Minibinder design against conjugative transposon protein TraO

The target was conjugative transposon protein TraO from Flavobacteriales, possibly a single domain of it.

Target sequence: MGSKIFAQQMIPKQIGIEFTYSVFPKSPEKQNYMFSTGLVSYSKNGNYFFGLTEFSRKYYKYTSCDIPIDTFLLNGGYSFYLWGDFMRNVNLNLGIGGLVGYEQVNRGNELLYDGSMLTATDNFIYGANGKLSIESYLTEHLVFLVNGQLRFLKNSQMANFHSLLGVGIRYNF

Starting minibinder: GLLERFLKAFDAAYDGEEEGAELVREIIRVIRERYPPDDPPAKASIEHLESVLADLEKEIAERASQ

Folding the sequences together gives this model.
Amino acid sequence: MGSKIFAQQMIPKQIGIEFTYSVFPKSPEKQNYMFSTGLVSYSKNGNYFFGLTEFSRKYYKYTSCDIPIDTFLLNGGYSFYLWGDFMRNVNLNLGIGGLVGYEQVNRGNELLYDGSMLTATDNFIYGANGKLSIESYLTEHLVFLVNGQLRFLKNSQMANFHSLLGVGIRYNF
Amino acid sequence: GLLERFLKAFDAAYDGEEEGAELVREIIRVIRERYPPDDPPAKASIEHLESVLADLEKEIAERASQ
Repeated sequence: MGSKIFAQQMIPKQIGIEFTYSVFPKSPEKQNYMFSTGLVSYSKNGNYFFGLTEFSRKYYKYTSCDIPIDTFLLNGGYSFYLWGDFMRNVNLNLGIGGLVGYEQVNRGNELLYDGSMLTATDNFIYGANGKLSIESYLTEHLVFLVNGQLRFLKNSQMANFHSLLGVGIRYNF
Repeated sequence: GLLERFLKAFDAAYDGEEEGAELVREIIRVIRERYPPDDPPAKASIEHLESVLADLEKEIAERASQ
């Protein structure tokens, strides 16, 4: 059988499930992190739609204590194929997306352990992001990711601008 | 080449909002060069990025006036 030998990668309408773990390089404490998981849907020429759910935790100093800020975000957008090797086993993609979600300050607790009251409250947040992703096929179905990400957030109690570095995996069905 | 310039712009954007605005302009330029203007995901992405750029430029201008 003269089989169809060409790789079955990046097929239009192919679905992948993705999981990533990210850190904040300008706030590199181990307690600061983001998890992301969700789906991608390939369109053409290595481009794909993505829809991700994300959780992050980042501490900041307030008086004499560290206050956790948790975010719960949906990240949706489109990733553009920029470059790949001849066999498309190692690829570079640029993702552009929007963000909507919710920010929870001090796990929703307004009272500090010293009896003082936080002035920040939980709130809706939104924004945009750009992701630059190196994507390496380990098999025809399994992809290893390394990405850099920049976020511009509005209505947040944290800084508006965030940078992240992450690693992840995607399984393409 | 074009890829090297883009990677430098992306790295510079880690420094702050002014560098981030320049990256957004560069991204819009790259998409326009590579995709026809009626390609739906490219068109939507450019429109989204133009809105982001307007917000960034407003914030930069407001900060400079303080």

Every structure and binding outcome described here was computed rather than measured.

Trial 1. With F10V + L49I + E59Q in place, predicted binding fell sharply relative to the parent sequence, here the starting design. Binder F10 had rested against target K131, L132, G148 and L150, and binder L49 against target I96. Binder E59 had formed a salt bridge with target K154. The variant could not be placed reliably, so no single replacement could be blamed.

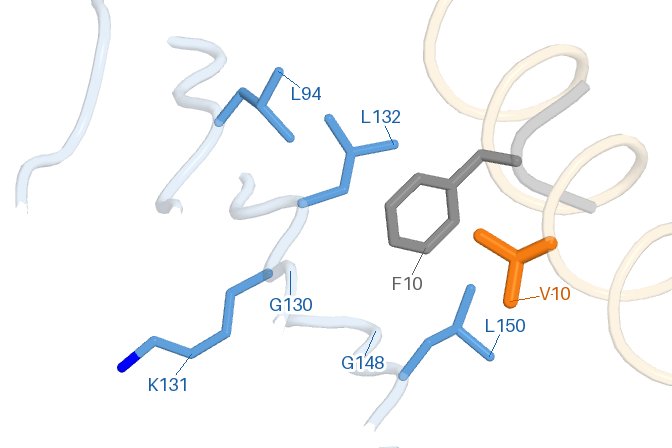
F10V, with the variant laid onto the earlier pose near target K131, L132, G148 and L150; close-ups show old side chains in gray, new ones in orange and target residues in blue. Throughout, dashed lines are the polar contacts of just the one model drawn; only those that persist from model to model count as bonds in the text.

Trial 2. P41Y + A42M + E59F gave a much looser predicted binder than the parent sequence. Binder Y41 added target F49 to the proline's contact with target Y78, while M42, like the alanine, only grazed target F80. Binder F59 gave up the glutamate's contacts with target F152 and K154 and scarcely reached target N160. Those losses may have outweighed the added aromatic contact.

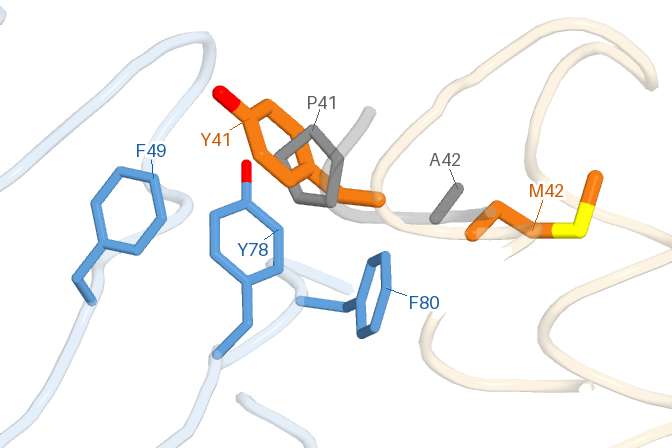
P41Y + A42M beside target F49, Y78 and F80.

Trial 3. The predicted effect of F10I + A12D on binding was favorable. In the binder's first helix, I10 left target K131 and L132, kept G148 and L150, reached L165 and made a backbone hydrogen bond to S163. Binder F6 took up target K131 and G148, while D12 only brushed target K26. This repacking may explain the gain, although binder Y14 lost its hydrogen bonds to the target backbone. Both replacements were carried forward.

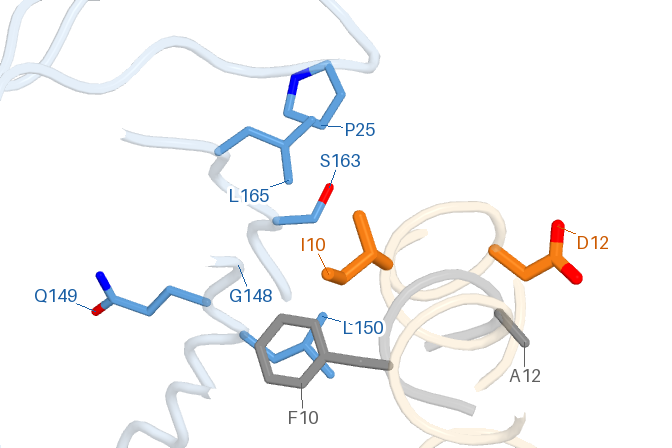
F10I + A12D, with the old binder laid onto the new pose near target G148, L150, S163 and L165.

Trial 4. L49Y + V52I + D55P was predicted to strongly disfavor complex formation. All lay in the binder's third helix, where L49 had met target I96, and V52 and D55 had met target F152. No dependable pose emerged. Proline may have distorted the helix, or the larger side chains may have crowded the target's strands.

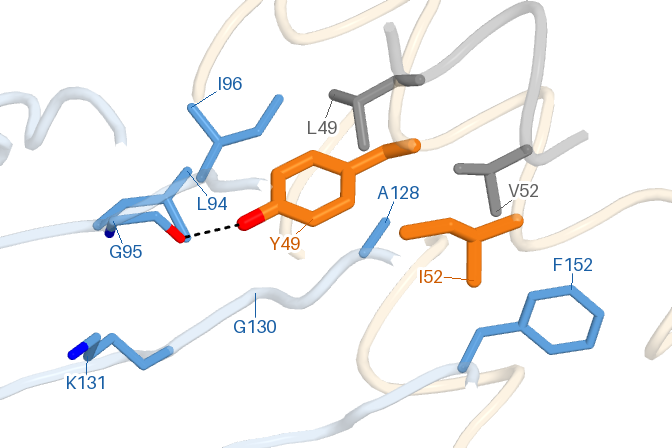
L49Y + V52I near target I96, A128 and F152.

Trial 5. I10F + D11N + A13G seemed to enhance predicted affinity. The restored binder F10 kept the isoleucine's backbone hydrogen bond to target S163 and traded target L165 for P25 and L164, so it sat differently from the original phenylalanine. Binder N11 retained the backbone hydrogen bond to target K26, and G13 only skimmed target F161 and S163. The ring may have suited this broad patch, but its share was not isolated. All three joined the parent sequence.

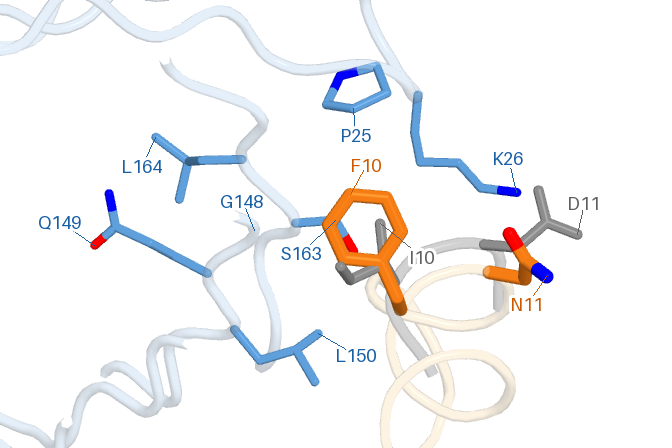
I10F + D11N near target P25, K26, L150, S163 and L164.

Trial 6. P41M + D55E weakened the predicted interaction with the target. Binder M41 met target F49 and Y78, as the proline by now did, and the longer E55 gained a salt bridge with target K154. Farther away, binder F10 lost its hydrogen bond to target S163, and binder F6 left target G148 and Q149. That disturbance may have cost more than the salt bridge returned.

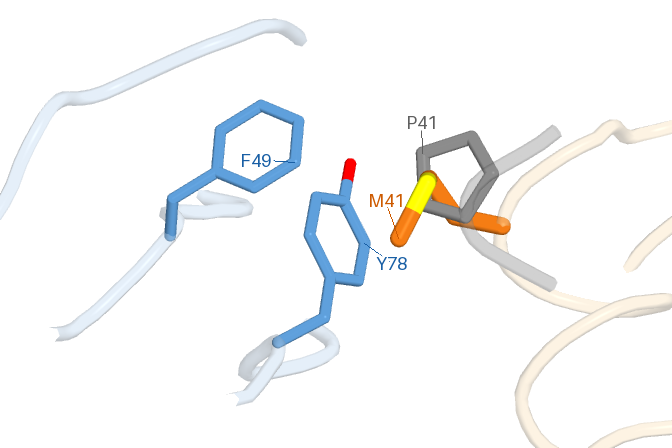
P41M beside target F49 and Y78.

Trial 7. With P41A + V52I in place, predicted binding dropped steeply. Binder A41 held target Y78 but not F49, while I52 pressed more closely against target A128 than the valine had. Binder F10 again lost its hydrogen bond to target S163, and binder S45 left target I96. The binder may have been seated less well overall.

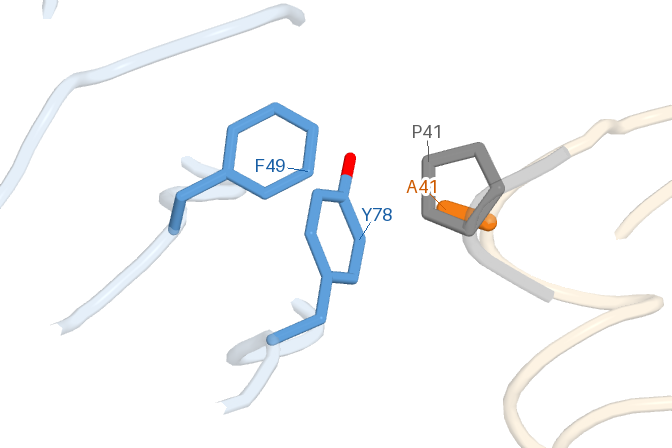
P41A beside target F49 and Y78.

Trial 8. G13P + H48F gave a predicted binder about as tight as the parent sequence and was not kept. Binder H48 had hydrogen-bonded to the backbone of target G97. F48 gave up that bond and lay across target I96, G97, G98 and A128, where the glycines leave room for a flat ring. Binder P13 lost the glycine's faint contacts, so gains and losses may have cancelled.

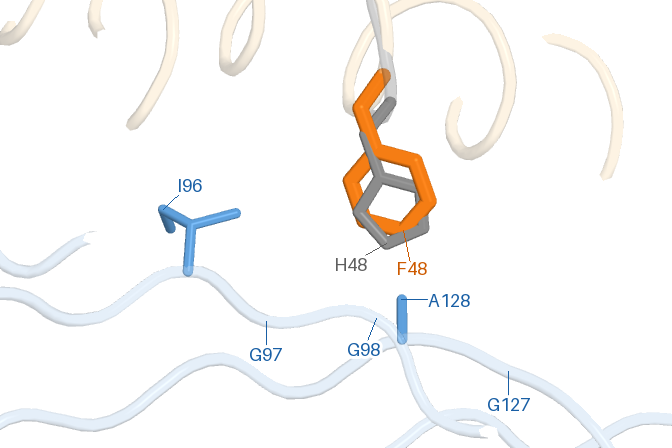
H48F over target I96, G97, G98, G127 and A128.

Trial 9. The predicted effect of Y35F + P41G + D55Y was roughly neutral, and the parent sequence stood. Lacking the hydroxyl, binder F35 lost the hydrogen bond to target N47 but nestled against target N47, F80 and L82. Binder G41 largely withdrew from target F49 and Y78. Binder Y55 covered target F152 and K154, while binder E59 lost its salt bridge. New packing may have offset these losses.

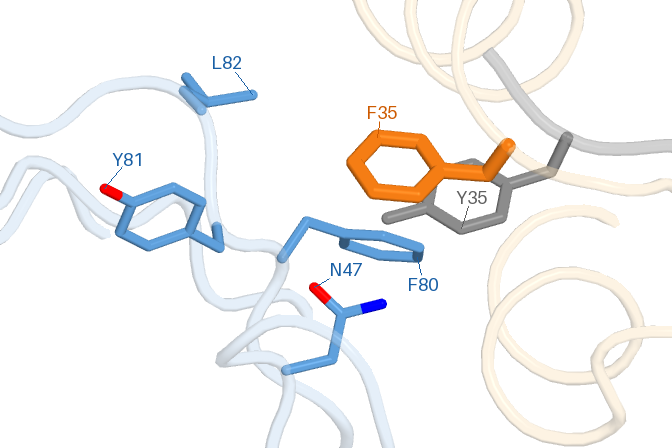
Y35F among target N47, F80, Y81 and L82.

Trial 10. A9L + G20S + P41R was predicted to work heavily against complex formation. Binder L9 reached target L150 and S163 no better than the alanine, S20 moved closer to target F161, and R41 kept target F49 and Y78. Binder F6, however, came away from target G148, Q149 and L150, suggesting that the first helix had been unsettled.

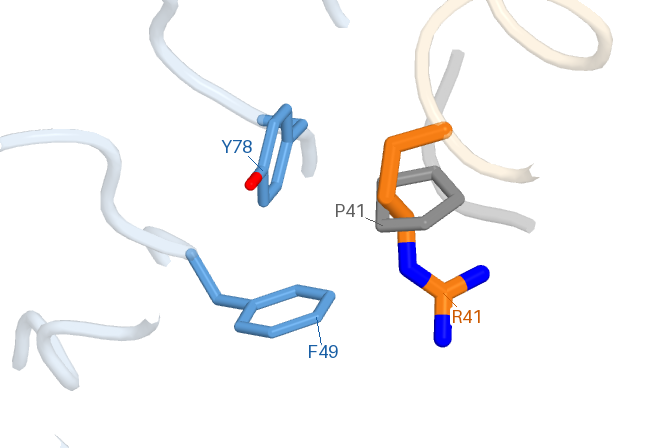
P41R beside target F49 and Y78.

Trial 11. L3Y + G13L appeared to diminish predicted affinity greatly. Binder Y3 lost the leucine's marginal contact with target L132. Binder L13 gained packing against target F161, but nearby F10 lost its hydrogen bond to target S163. A leucine pointing into this gap may have displaced the binder's backbone, although L3Y could also have been responsible.

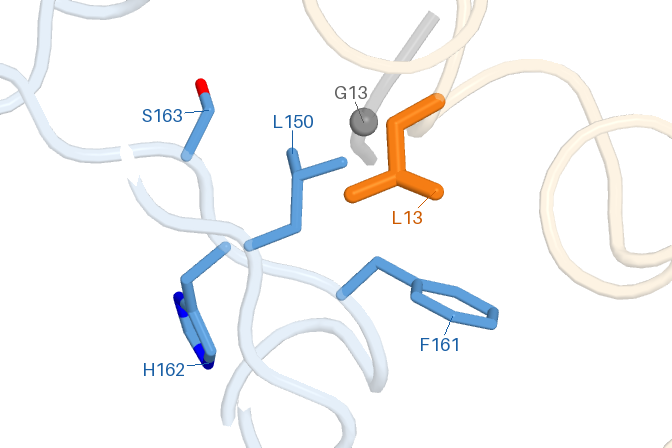
G13L near target L150, F161, H162 and S163.

Trial 12. G13E + R25K left the predicted interaction about where it was, and neither replacement was retained. Neither binder E13 nor K25 made lasting contact with the target, and the old residues had made little or none. Binder E17 gained target F161, while binder N11 lost its hydrogen bond to target K26. Both new side chains probably faced solvent, where charge is easily accommodated.

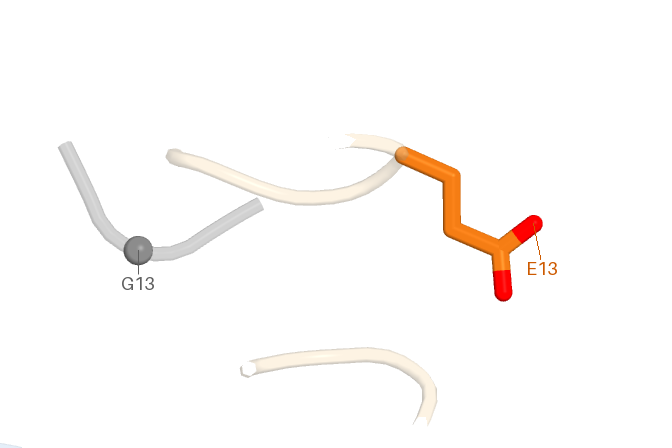
G13E, with the old binder laid onto the new pose and no target residue near enough to draw.

Trial 13. With I31R + S45T in place, predicted binding fell a long way. Binder I31, in the second helix, had lain against target F80, and binder S45 against target F80 and I96. The variant had no trustworthy pose. A charge on this hydrophobic patch was a plausible cause, though the extra methyl of threonine could also have crowded it.

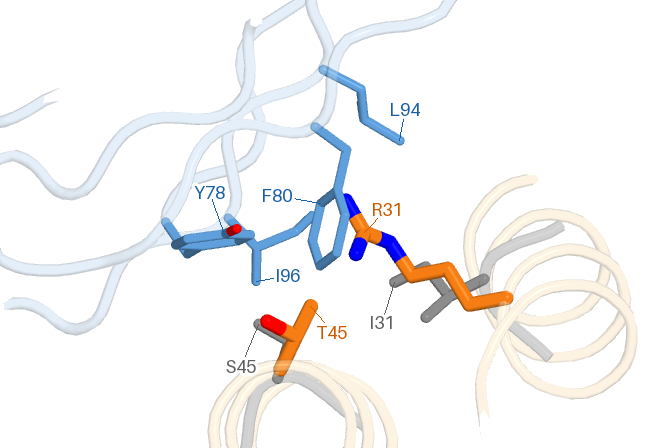
I31R + S45T, with the variant laid onto the earlier pose near target Y78, F80, L94 and I96.

Trial 14. D12S + H48F gave a tighter predicted binder than the parent sequence. Binder F48 again exchanged the histidine's hydrogen bond for a wider footprint across target I96, G97, G98 and A128. Binder A9, Y14 and V52 gained contact with target L150, A159 and A128, respectively. Binder position 12 stayed clear of the target, so the contacts did not explain serine's role. Since H48F had been neutral alongside G13P, the credit belonged to the pair, and both were kept.

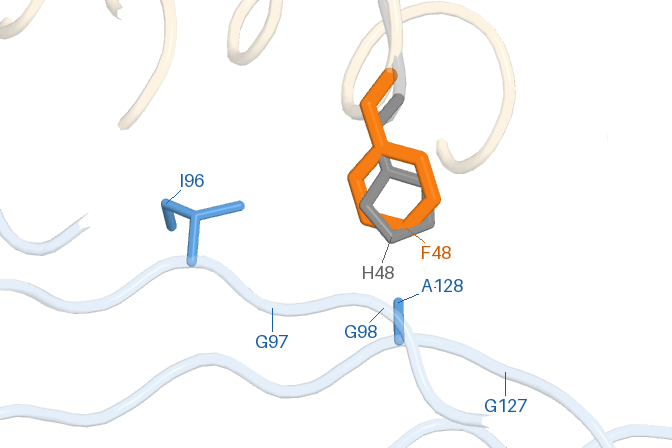
H48F over target I96, G97, G98, G127 and A128.

Trial 15. The predicted effect of L2K + F10L + E59Q was strongly unfavorable. The binder moved to a different position on the target. Binder L10 met target Y60, I69 and Q157 instead of the L150 and S163 patch, and binder K2 formed a salt bridge with target D114. Binder Q59 hydrogen-bonded to target N160 but lost F152 and K154. Altering contacts at both ends of the interface may have released the earlier pose.

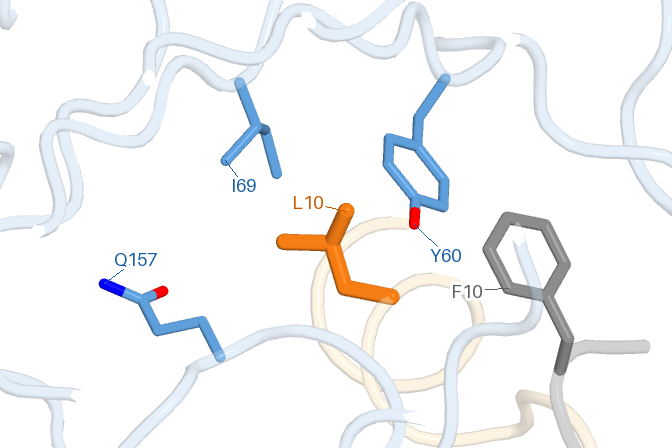
F10L, with the old binder laid onto the new pose near target Y60, I69 and Q157.

Trial 16. F10V + P41M was predicted to disfavor complex formation. Binder V10 touched only target S163, losing the hydrogen bond there and the phenylalanine's reach to target P25, L150 and L164. Binder M41 preserved the proline's contacts. Valine was probably too small for the patch, but P41M had also accompanied a decline in trial 6 and could not be cleared.

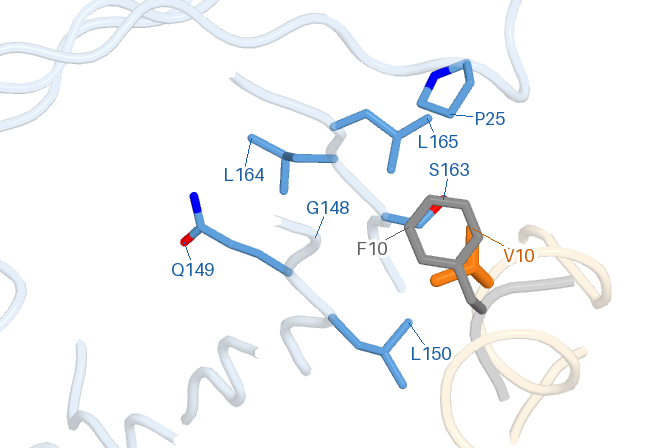
F10V near target P25, L150, S163 and L164.

The best design came from trial 14 and carried D11N + A12S + A13G + H48F relative to the start. Its predicted binding was far better, and its interface was modelled with confidence.

Final sequence: GLLERFLKAFNSGYDGEEEGAELVREIIRVIRERYPPDDPPAKASIEFLESVLADLEKEIAERASQ

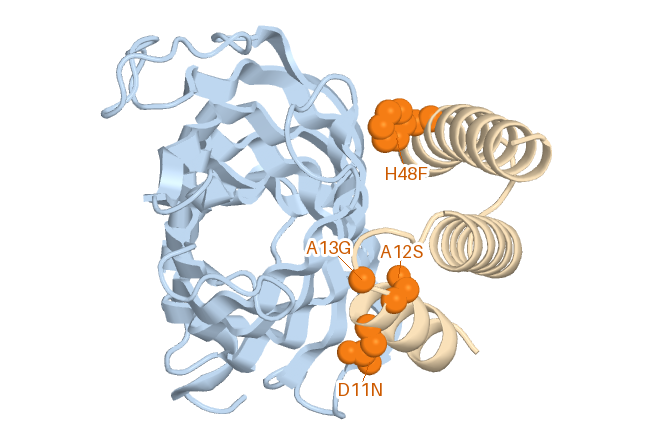
The final complex, with the target in pale blue, the binder in pale orange and side chains that differ from the start as orange spheres.

The predictions favored a broad, mostly hydrophobic face laid across the target's strands, although no replacement was tested alone. In the binder's first helix, they favored F6 against target K131, L132 and G148 to L150, and a large hydrophobic residue at position 10 near target L150 and S163. Phenylalanine and isoleucine both served there, whereas valine and leucine appeared only in poorer variants. The backbone hydrogen bond to target S163 was present after every improvement.

Across the middle, the favored design set binder I27 and L49 against target I96, and binder I31, Y35, A42 and S45 around target F80. Binder R34 hydrogen-bonded to the backbone of target L82, and binder F48 covered target G97 and G98. At the far end, binder L56 and E59 met target F152. Every variant replacing E59 fared much worse, although its salt bridge to target K154 was lost without a net penalty in trial 9.

The predictions favored keeping proline at binder position 41, beside target F49 and Y78, with glycine the only alternative seen in a neutral variant. Binder positions 13, 25, 35 and 55 tolerated some changes. The results argued against charge at binder position 31, proline within the third helix, isoleucine at 52 and leucine at 13, and against adding local contacts at the expense of the seating of binder F6 and F10.